Designing a minibinder for a Limosilactobacillus DUF2187 protein

How can a helical binder cover a surface that is partly greasy and partly charged? This site on a DUF2187 domain-containing protein from Limosilactobacillus mixes hydrophobic side chains with charged residues and polar loops, and any polar group buried there needs a partner to replace the water it loses. All structures here are predictions, and every binding outcome is computed from them rather than measured.

Target sequence: MADFEIGDIVKGKKFGPLEHEFSGVVEKVYTNSIMVSIQDFDPSDKSGVNELNGRAVIRQKEAKMVKAVPREEKKDDEETAEDAKSSKKS

Starting binder: SVEEVAEEVVKEYEATAEEFMKEVEKMIAGMKSAESIRTEAEELIEATADFVRETARRNGIRAKFRLRRLARLALKGIRSFIFSIIKDN

Predicted starting complex, target first:
């Protein structure tokens, strides 16, 4: 499965009242799904987005990564073991 | 309080989701992949309960009818995910 993290930007296809593709920022990661804060959506889904209070659930298998946040920022205390490779080194 | 409202709505949601899970069990009975489907379905149901709680907390939702509508709509969404999972197996 893709490894999603809080702050990643992703796309989902449908959820609840939403009939069209939407994108959002990951707010929480579950075992097989993610909670996202909806950012972009089809205008026809505006009422549904409001009823969802701006949040949706997406299956991880069906979510598409759009932009990943840097991973080392998330794992501050455990990253030192391989620092030679993860820093920026270039 | 937001927590009290969310807890009440999630309890109602869980009863409804349990009823839906009985239907899922019938659909997957005898399937080779039944256990993996059950596991993912149960995880989606649990994640959705947390989604309702978290949305209530993050958005400050105190109106029960609004949170009930959220829960109902979210359940509809994961029902579609679960049917898709079953169809793919």
């Amino acid at each position: 499965m893709a490894d999603f993290e809080i702050g990643d930007i992703v796309k989902g296809k449908k959820f609840g009242p939403l009939e069209h593709e939407f994108s959002g920022v990951v707010e929480k990661v579950y075992t097989n799904s993610i909670m996202v804060s909806i950012q972009d959506f089809d205008p026809s889904d505006k009422s549904g987005v409001n009823e969802l209070n701006g949040r949706a659930v997406i299956r991880q298998k069906e979510a598409k990564m759009v932009k990943a946040v840097p991973r080392e920022e998330k794992k501050d205390d455990e990253e030192t073991a391989e620092d030679a490779k993860s820093s920026k080194k270039s | 309080s937001v927590e009290e409202v969310a807890e009440e709505v999630v309890k109602e949601y869980e009863a409804t989701a349990e009823e839906f899970m009985k239907e899922v069990e019938k659909m997957i009975a005898g399937m080779k992949s039944a256990e993996s489907i059950r596991t993912e379905a149960e995880e989606l149901i649990e994640a959705t309960a947390d989604f309702v709680r978290e949305t209530a907390r993050r958005n400050g939702i105190r109106a029960k009818f609004r949170l009930r509508r959220l829960a109902r709509l979210a359940l509809k969404g994961i029902r579609s995910f679960i049917f898709s999972i079953i169809k793919d197996n």

The 89-residue binder meets the target with its second and third helices. Each mutant is made from, and compared with, the baseline, meaning the best design so far. Substitutions are always in the binder.

Problem: What happens with Ala47Leu and Phe51Glu in the second helix?

Solution: Predicted affinity decreases sharply. Leu47 keeps alanine's contact with target Tyr30 and reaches target Met35. Glu51 forms a salt bridge with target Arg55 but gives up the ring's packing against target Met35, Arg55, Ala56 and Val57, while binder Asp50 loses target Tyr30. An ion pair is probably a poor exchange for that nonpolar cover.

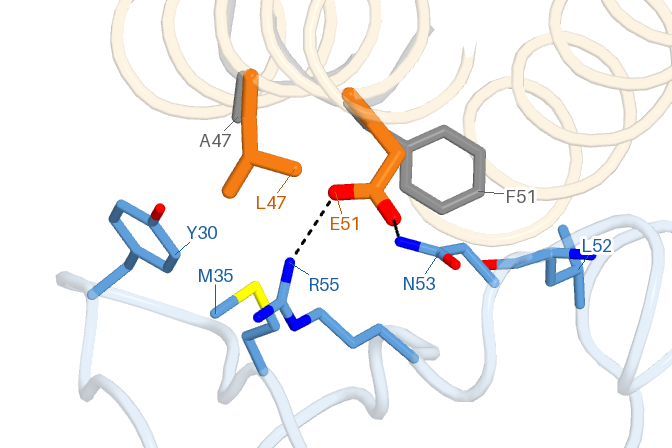
Phe51Glu and Ala47Leu near target Tyr30, Met35 and Arg55, with old side chains gray (overlaid on the new pose), new ones orange and target residues blue. In every panel, a dashed line is a polar contact in that particular model; the text counts only contacts that most of the models share.

Problem: How do Ser80Asp and Phe81Gln in the third helix fare?

Solution: They are expected to hurt badly. Position 80 has no steady target contact in either form. Phe81 lies against target Phe15, Val57, Ile58 and Arg59, whereas Gln81 retains only Arg59. Uncovering this largely hydrophobic patch is the likelier cause.

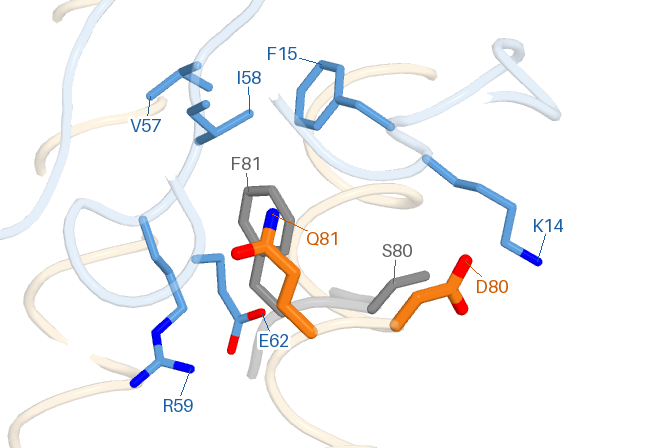
Phe81Gln and Ser80Asp, with target Phe15, Val57, Ile58 and Arg59.

Problem: What follows from Ala47Lys with Gly77Leu?

Solution: Predicted affinity is far lower. The complex cannot be modelled reliably, so the new contacts are unknown. In the baseline, Ala47 rests on target Tyr30 and Gly77 just brushes target Phe15 and Gly16. Either larger side chain might crowd the interface.

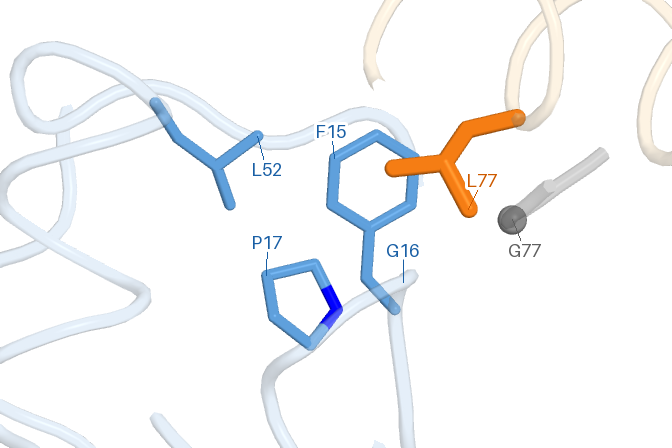
Gly77Leu, with target Phe15, Gly16 and Pro17.

Problem: What is the effect of Asp50Arg with Leu73Phe?

Solution: The pair is computed to be strongly unfavorable, and no dependable pose emerges. Asp50 normally forms a salt bridge with target Lys28 and a hydrogen bond with target Tyr30, so arginine could turn attraction into repulsion. Phenylalanine may also fit poorly where Leu73 meets target Pro17 and Glu51.

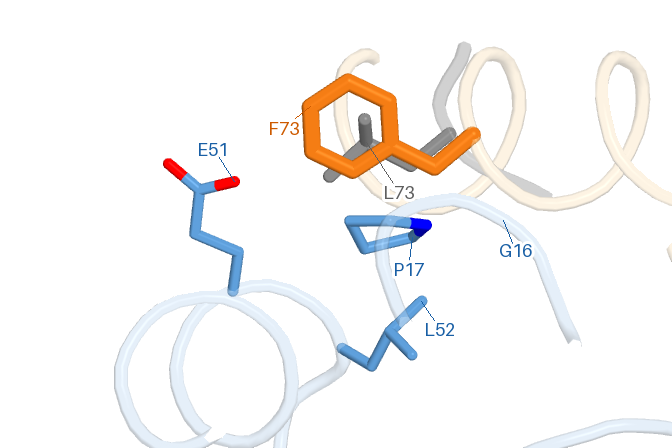
Leu73Phe overlaid on the baseline pose, near target Pro17 and Glu51.

Problem: Where do Phe81Tyr and Ile85Glu lead?

Solution: Predicted affinity decreases steeply. Tyr81 gains target Glu62 and a backbone hydrogen bond to target Arg59, but loses target Val57. Glu85 trades isoleucine's packing on Arg59 for salt bridges with target Arg59 and Lys61. Elsewhere, binder Asn59 and Ile61 let go of target Asn53. The new polar contacts apparently cannot cover these losses.

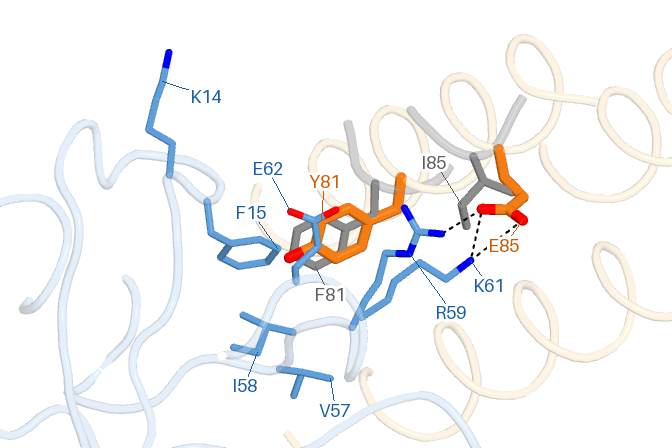
Phe81Tyr and Ile85Glu, with target Phe15, Val57, Arg59, Lys61 and Glu62.

Problem: How does a mutant with Glu40Met and Arg69Met compare?

Solution: Its predicted affinity is much lower, and its placement on the target is uncertain. Methionine is uncharged, so it can reproduce neither the salt bridge from Glu40 to target Arg59 nor that from Arg69 to target Glu51. Either loss could matter.

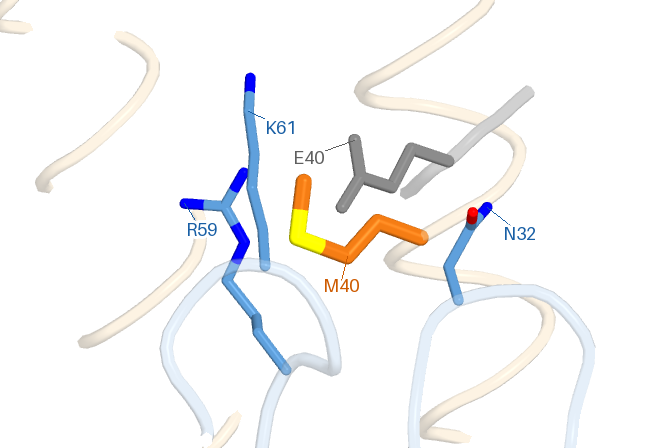
Glu40Met, with target Asn32, Arg59 and Lys61.

Problem: What do Leu73Lys and Ser84His do?

Solution: Together they are expected to hurt greatly, leaving no trustworthy pose. Ser84 only grazes target Glu62, while Leu73 sits against target Pro17 and Glu51. Lysine might seem a natural partner for that glutamate, but leucine's shape may count for more.

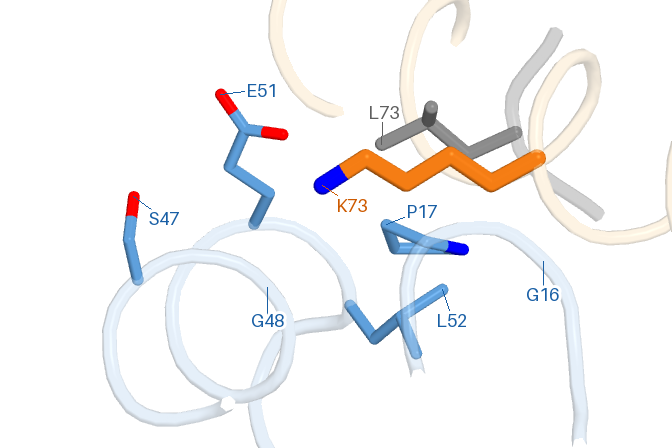
Leu73Lys overlaid on the baseline pose, near target Pro17, Glu51 and Leu52.

Problem: What comes of Arg66Asp with Ile85Tyr?

Solution: Predicted affinity decreases markedly, and the binder's position is unresolved. Arg66 donates a hydrogen bond to target Asn53, which the short, acidic aspartate is unlikely to preserve. Tyrosine also adds bulk where Ile85 leans on target Arg59.

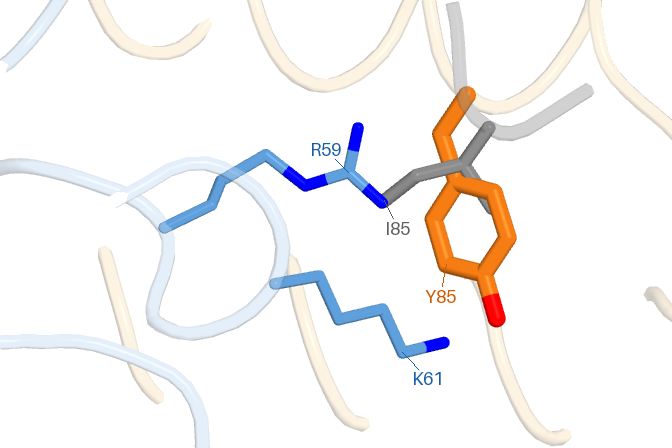
Ile85Tyr, with target Arg59 and Lys61.

Problem: How does the binder respond to Glu43Gln and Asp50His?

Solution: The combination is computed to be highly unfavorable. Gln43 loses glutamate's hydrogen bond to target Asn32 and only skims target Tyr30 and Thr31. His50 holds neither target Lys28 nor Tyr30. The binder shifts, forming some new contacts but pulling its Phe51 off target Ala56 and Val57. The two acids may help hold the helix in register.

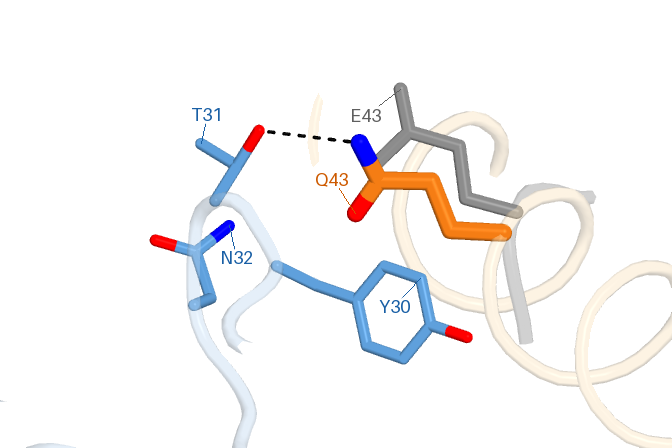
Glu43Gln near target Tyr30, Thr31 and Asn32, with the old binder overlaid on the new pose.

Problem: What about Glu40Leu with Ile85Asp?

Solution: Predicted affinity is far lower. Leu40 still touches target Asn32 but cannot pair with target Arg59. Asp85 takes up salt bridges with target Arg59 and Lys61 in place of isoleucine's packing. Acidic partners for this arginine thus seem not to be interchangeable.

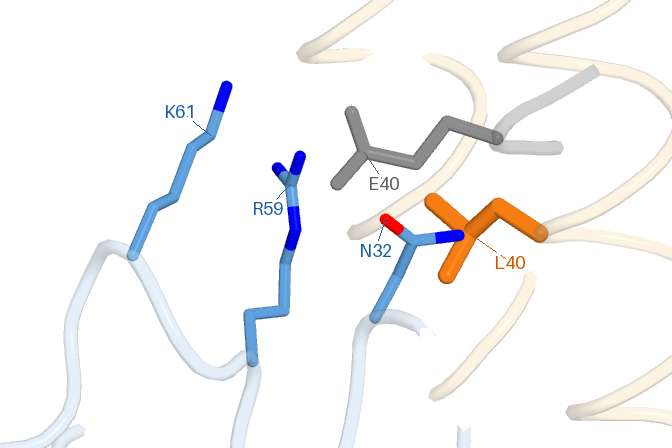
Glu40Leu, with target Asn32, Arg59 and Lys61.

Problem: What results from Lys76Leu and Asn89Gln?

Solution: They are expected to hurt severely. Neither position contacts the target steadily, before or after. Binder Asp50, Phe51 and Glu54 lose packing on target Tyr30, Ala56 and Met35, respectively, but the contacts do not reveal why.

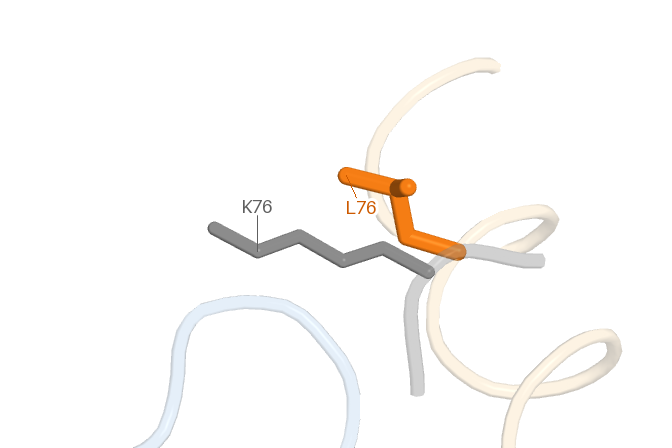
Lys76Leu, with no target residue close enough to draw.

Problem: How do Asp50Phe and Ala74Tyr perform?

Solution: Predicted affinity decreases greatly. Phe50 loses the salt bridge to target Lys28 and hardly meets target Tyr30. Tyr74 keeps alanine's contact with target Phe15, adds target Leu52 and Val57, and hydrogen-bonds to the backbone of target Arg55 and Ala56. Binder Phe51 meanwhile loses Ala56 and Val57, so the new ring may be competing with it for space.

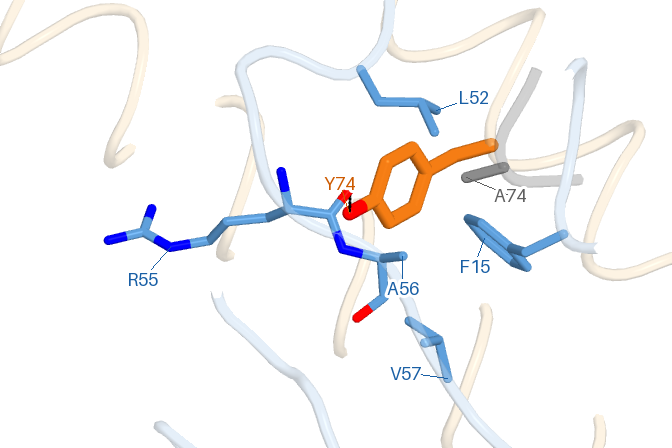
Ala74Tyr, with target Phe15, Leu52, Arg55, Ala56 and Val57.

Problem: What is the result of Glu54Trp with Phe81Trp?

Solution: The mutant is computed to be very unfavorable. Trp81 keeps phenylalanine's partners and adds a hydrogen bond to the backbone of target Lys14. Trp54 still lies on target Lys28 and Met35 and hydrogen-bonds to target Glu27, but the salt bridge to Lys28 is gone. That loss or the extra bulk could be responsible.

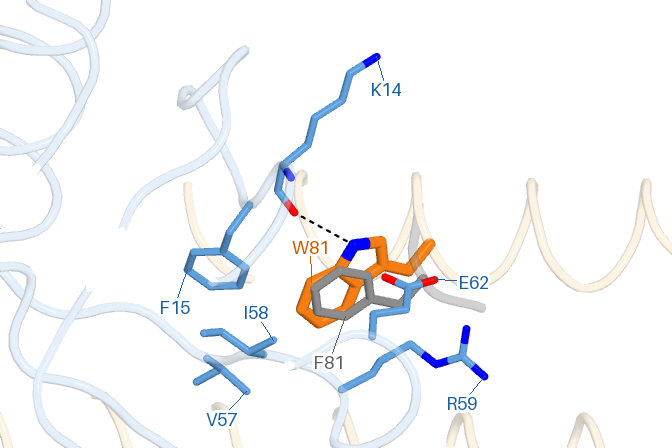
Phe81Trp, with target Lys14, Phe15, Val57 and Arg59.

Problem: And Glu54Trp with Thr55Trp?

Solution: Predicted affinity is again much lower, with no credible pose. The charge facing target Lys28 is removed, and a large ring replaces the small threonine tucked against target Asn53 and Arg55. Both mutants containing Trp54 cast suspicion on it, although neither isolates it.

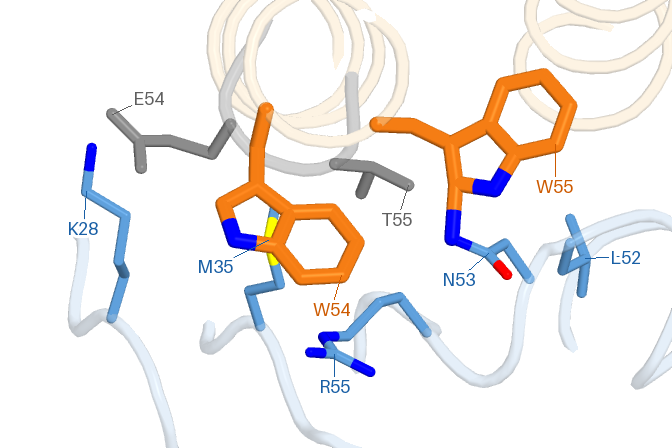
Thr55Trp and Glu54Trp, with target Lys28, Met35, Asn53 and Arg55.

Problem: What happens with Glu43Asp and Leu73Val?

Solution: They are expected to hurt a great deal, and the model settles on no clear arrangement. Each keeps its chemical character but is one carbon shorter. Asp43 may fall short of target Thr31 and Asn32, and Val73 of target Pro17 and Glu51.

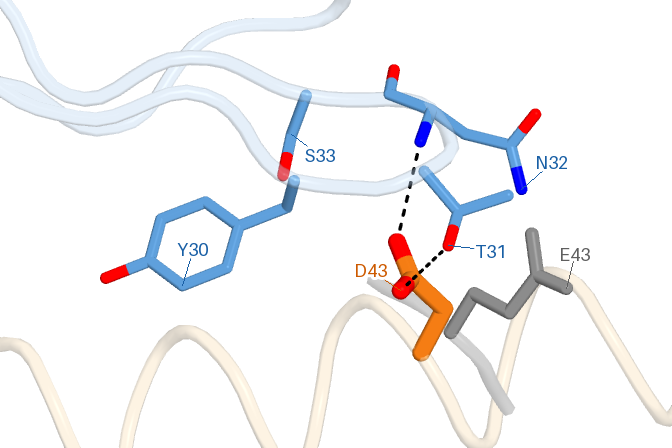
Glu43Asp, with target Tyr30, Thr31, Asn32 and Ser33.

Problem: How do Ala47Ile and Ala74Lys compare with the baseline?

Solution: Predicted affinity decreases sharply. Ile47 touches only target Tyr30, as alanine does. Lys74 keeps target Phe15, adds target Leu52 and hydrogen-bonds to the backbone of target Arg55. Binder Glu43 gains backbone hydrogen bonds, but binder Asp50 loses both target Lys28 and Tyr30. That loss, or a charge among hydrophobic residues, may explain the drop.

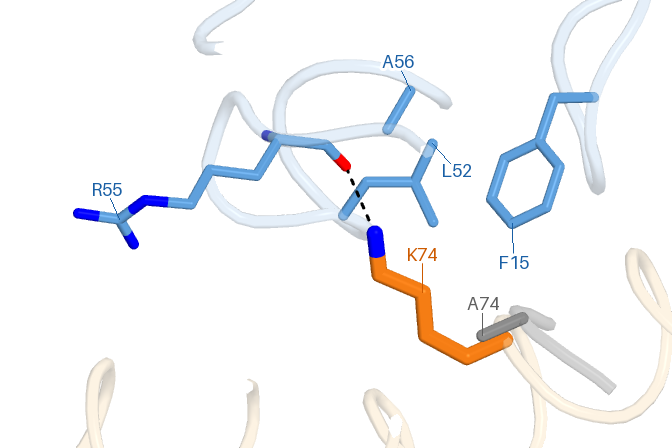
Ala74Lys, with target Phe15, Leu52, Arg55 and Ala56.

Problem: What do Lys11Glu and Lys26Glu in the first helix do?

Solution: Predicted affinity increases, and this mutant becomes the baseline. Neither position has a steady target contact before or after, so contacts do not explain the gain. A more negative binder might suit the site's lysines and arginines, or the substitutions might steady its own fold.

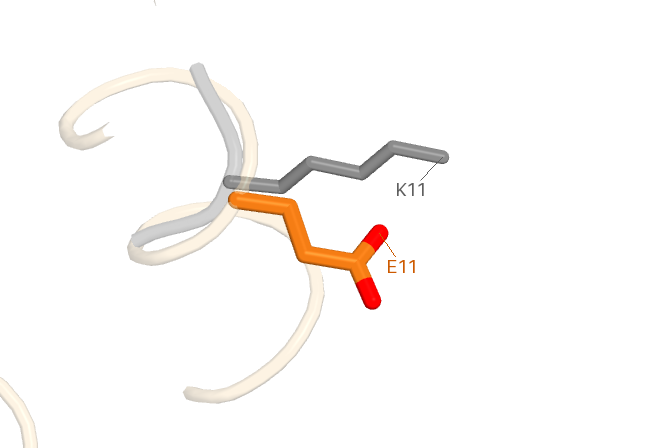
Lys11Glu, with no target residue close enough to draw.

Problem: What happens when Val2Ile and Ala47Glu are added?

Solution: Predicted affinity is higher, and both are kept. Position 2 makes no steady target contact either way. Glu47 retains alanine's packing on target Tyr30 and hydrogen-bonds to the backbone of target Thr31, Asn32 and Ser33, and to the Asn32 and Ser33 side chains. Binder Leu44 also gains Asn32, while binder Glu43 loses its packing on Thr31. A carboxylate can accept hydrogen bonds from this loop, which leucine, isoleucine and lysine side chains cannot. That makes Glu47 the likely source of the gain, though it is not tested alone.

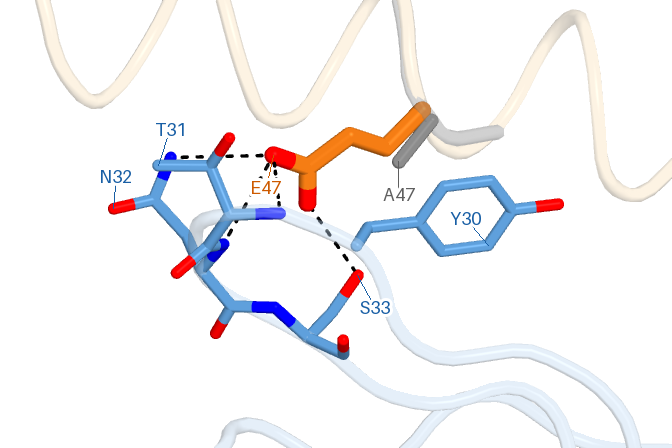
Ala47Glu, with target Tyr30, Thr31, Asn32 and Ser33.

The best design carries Val2Ile, Lys11Glu, Lys26Glu and Ala47Glu. Its interface is modelled with confidence, and its predicted affinity is far higher than that of the starting binder.

Final binder: SIEEVAEEVVEEYEATAEEFMKEVEEMIAGMKSAESIRTEAEELIEETADFVRETARRNGIRAKFRLRRLARLALKGIRSFIFSIIKDN

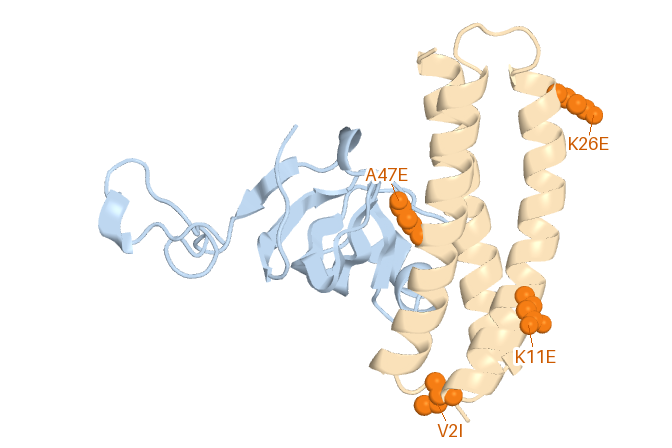
The final complex, with the target pale blue, the binder pale orange and the substituted side chains as orange spheres.

What does this target want? Since the substitutions come in pairs, lessons about single positions are inferences. The predictions favor phenylalanine at binder positions 51 and 81, covering the hydrophobic surface around target Phe15, Met35 and Val57. They favor leucine at 73 against target Pro17, isoleucine at 85 against target Arg59, and small residues at 55, 74 and 77.

Along the second helix they favor acids: Glu47 and Glu43 at the target's Thr31 to Ser33 loop, Asp50 and Glu54 facing target Lys28, and Glu40 facing target Arg59. Binder Arg66 and Arg69 complement target Asn53 and Glu51, and the two glutamates introduced in the first helix are favored as a pair.

The predictions argue against removing the interface acids, making the hydrophobic anchors polar, or adding bulky rings. A new salt bridge or hydrogen bond appears to be worth little when it comes at the expense of established contacts.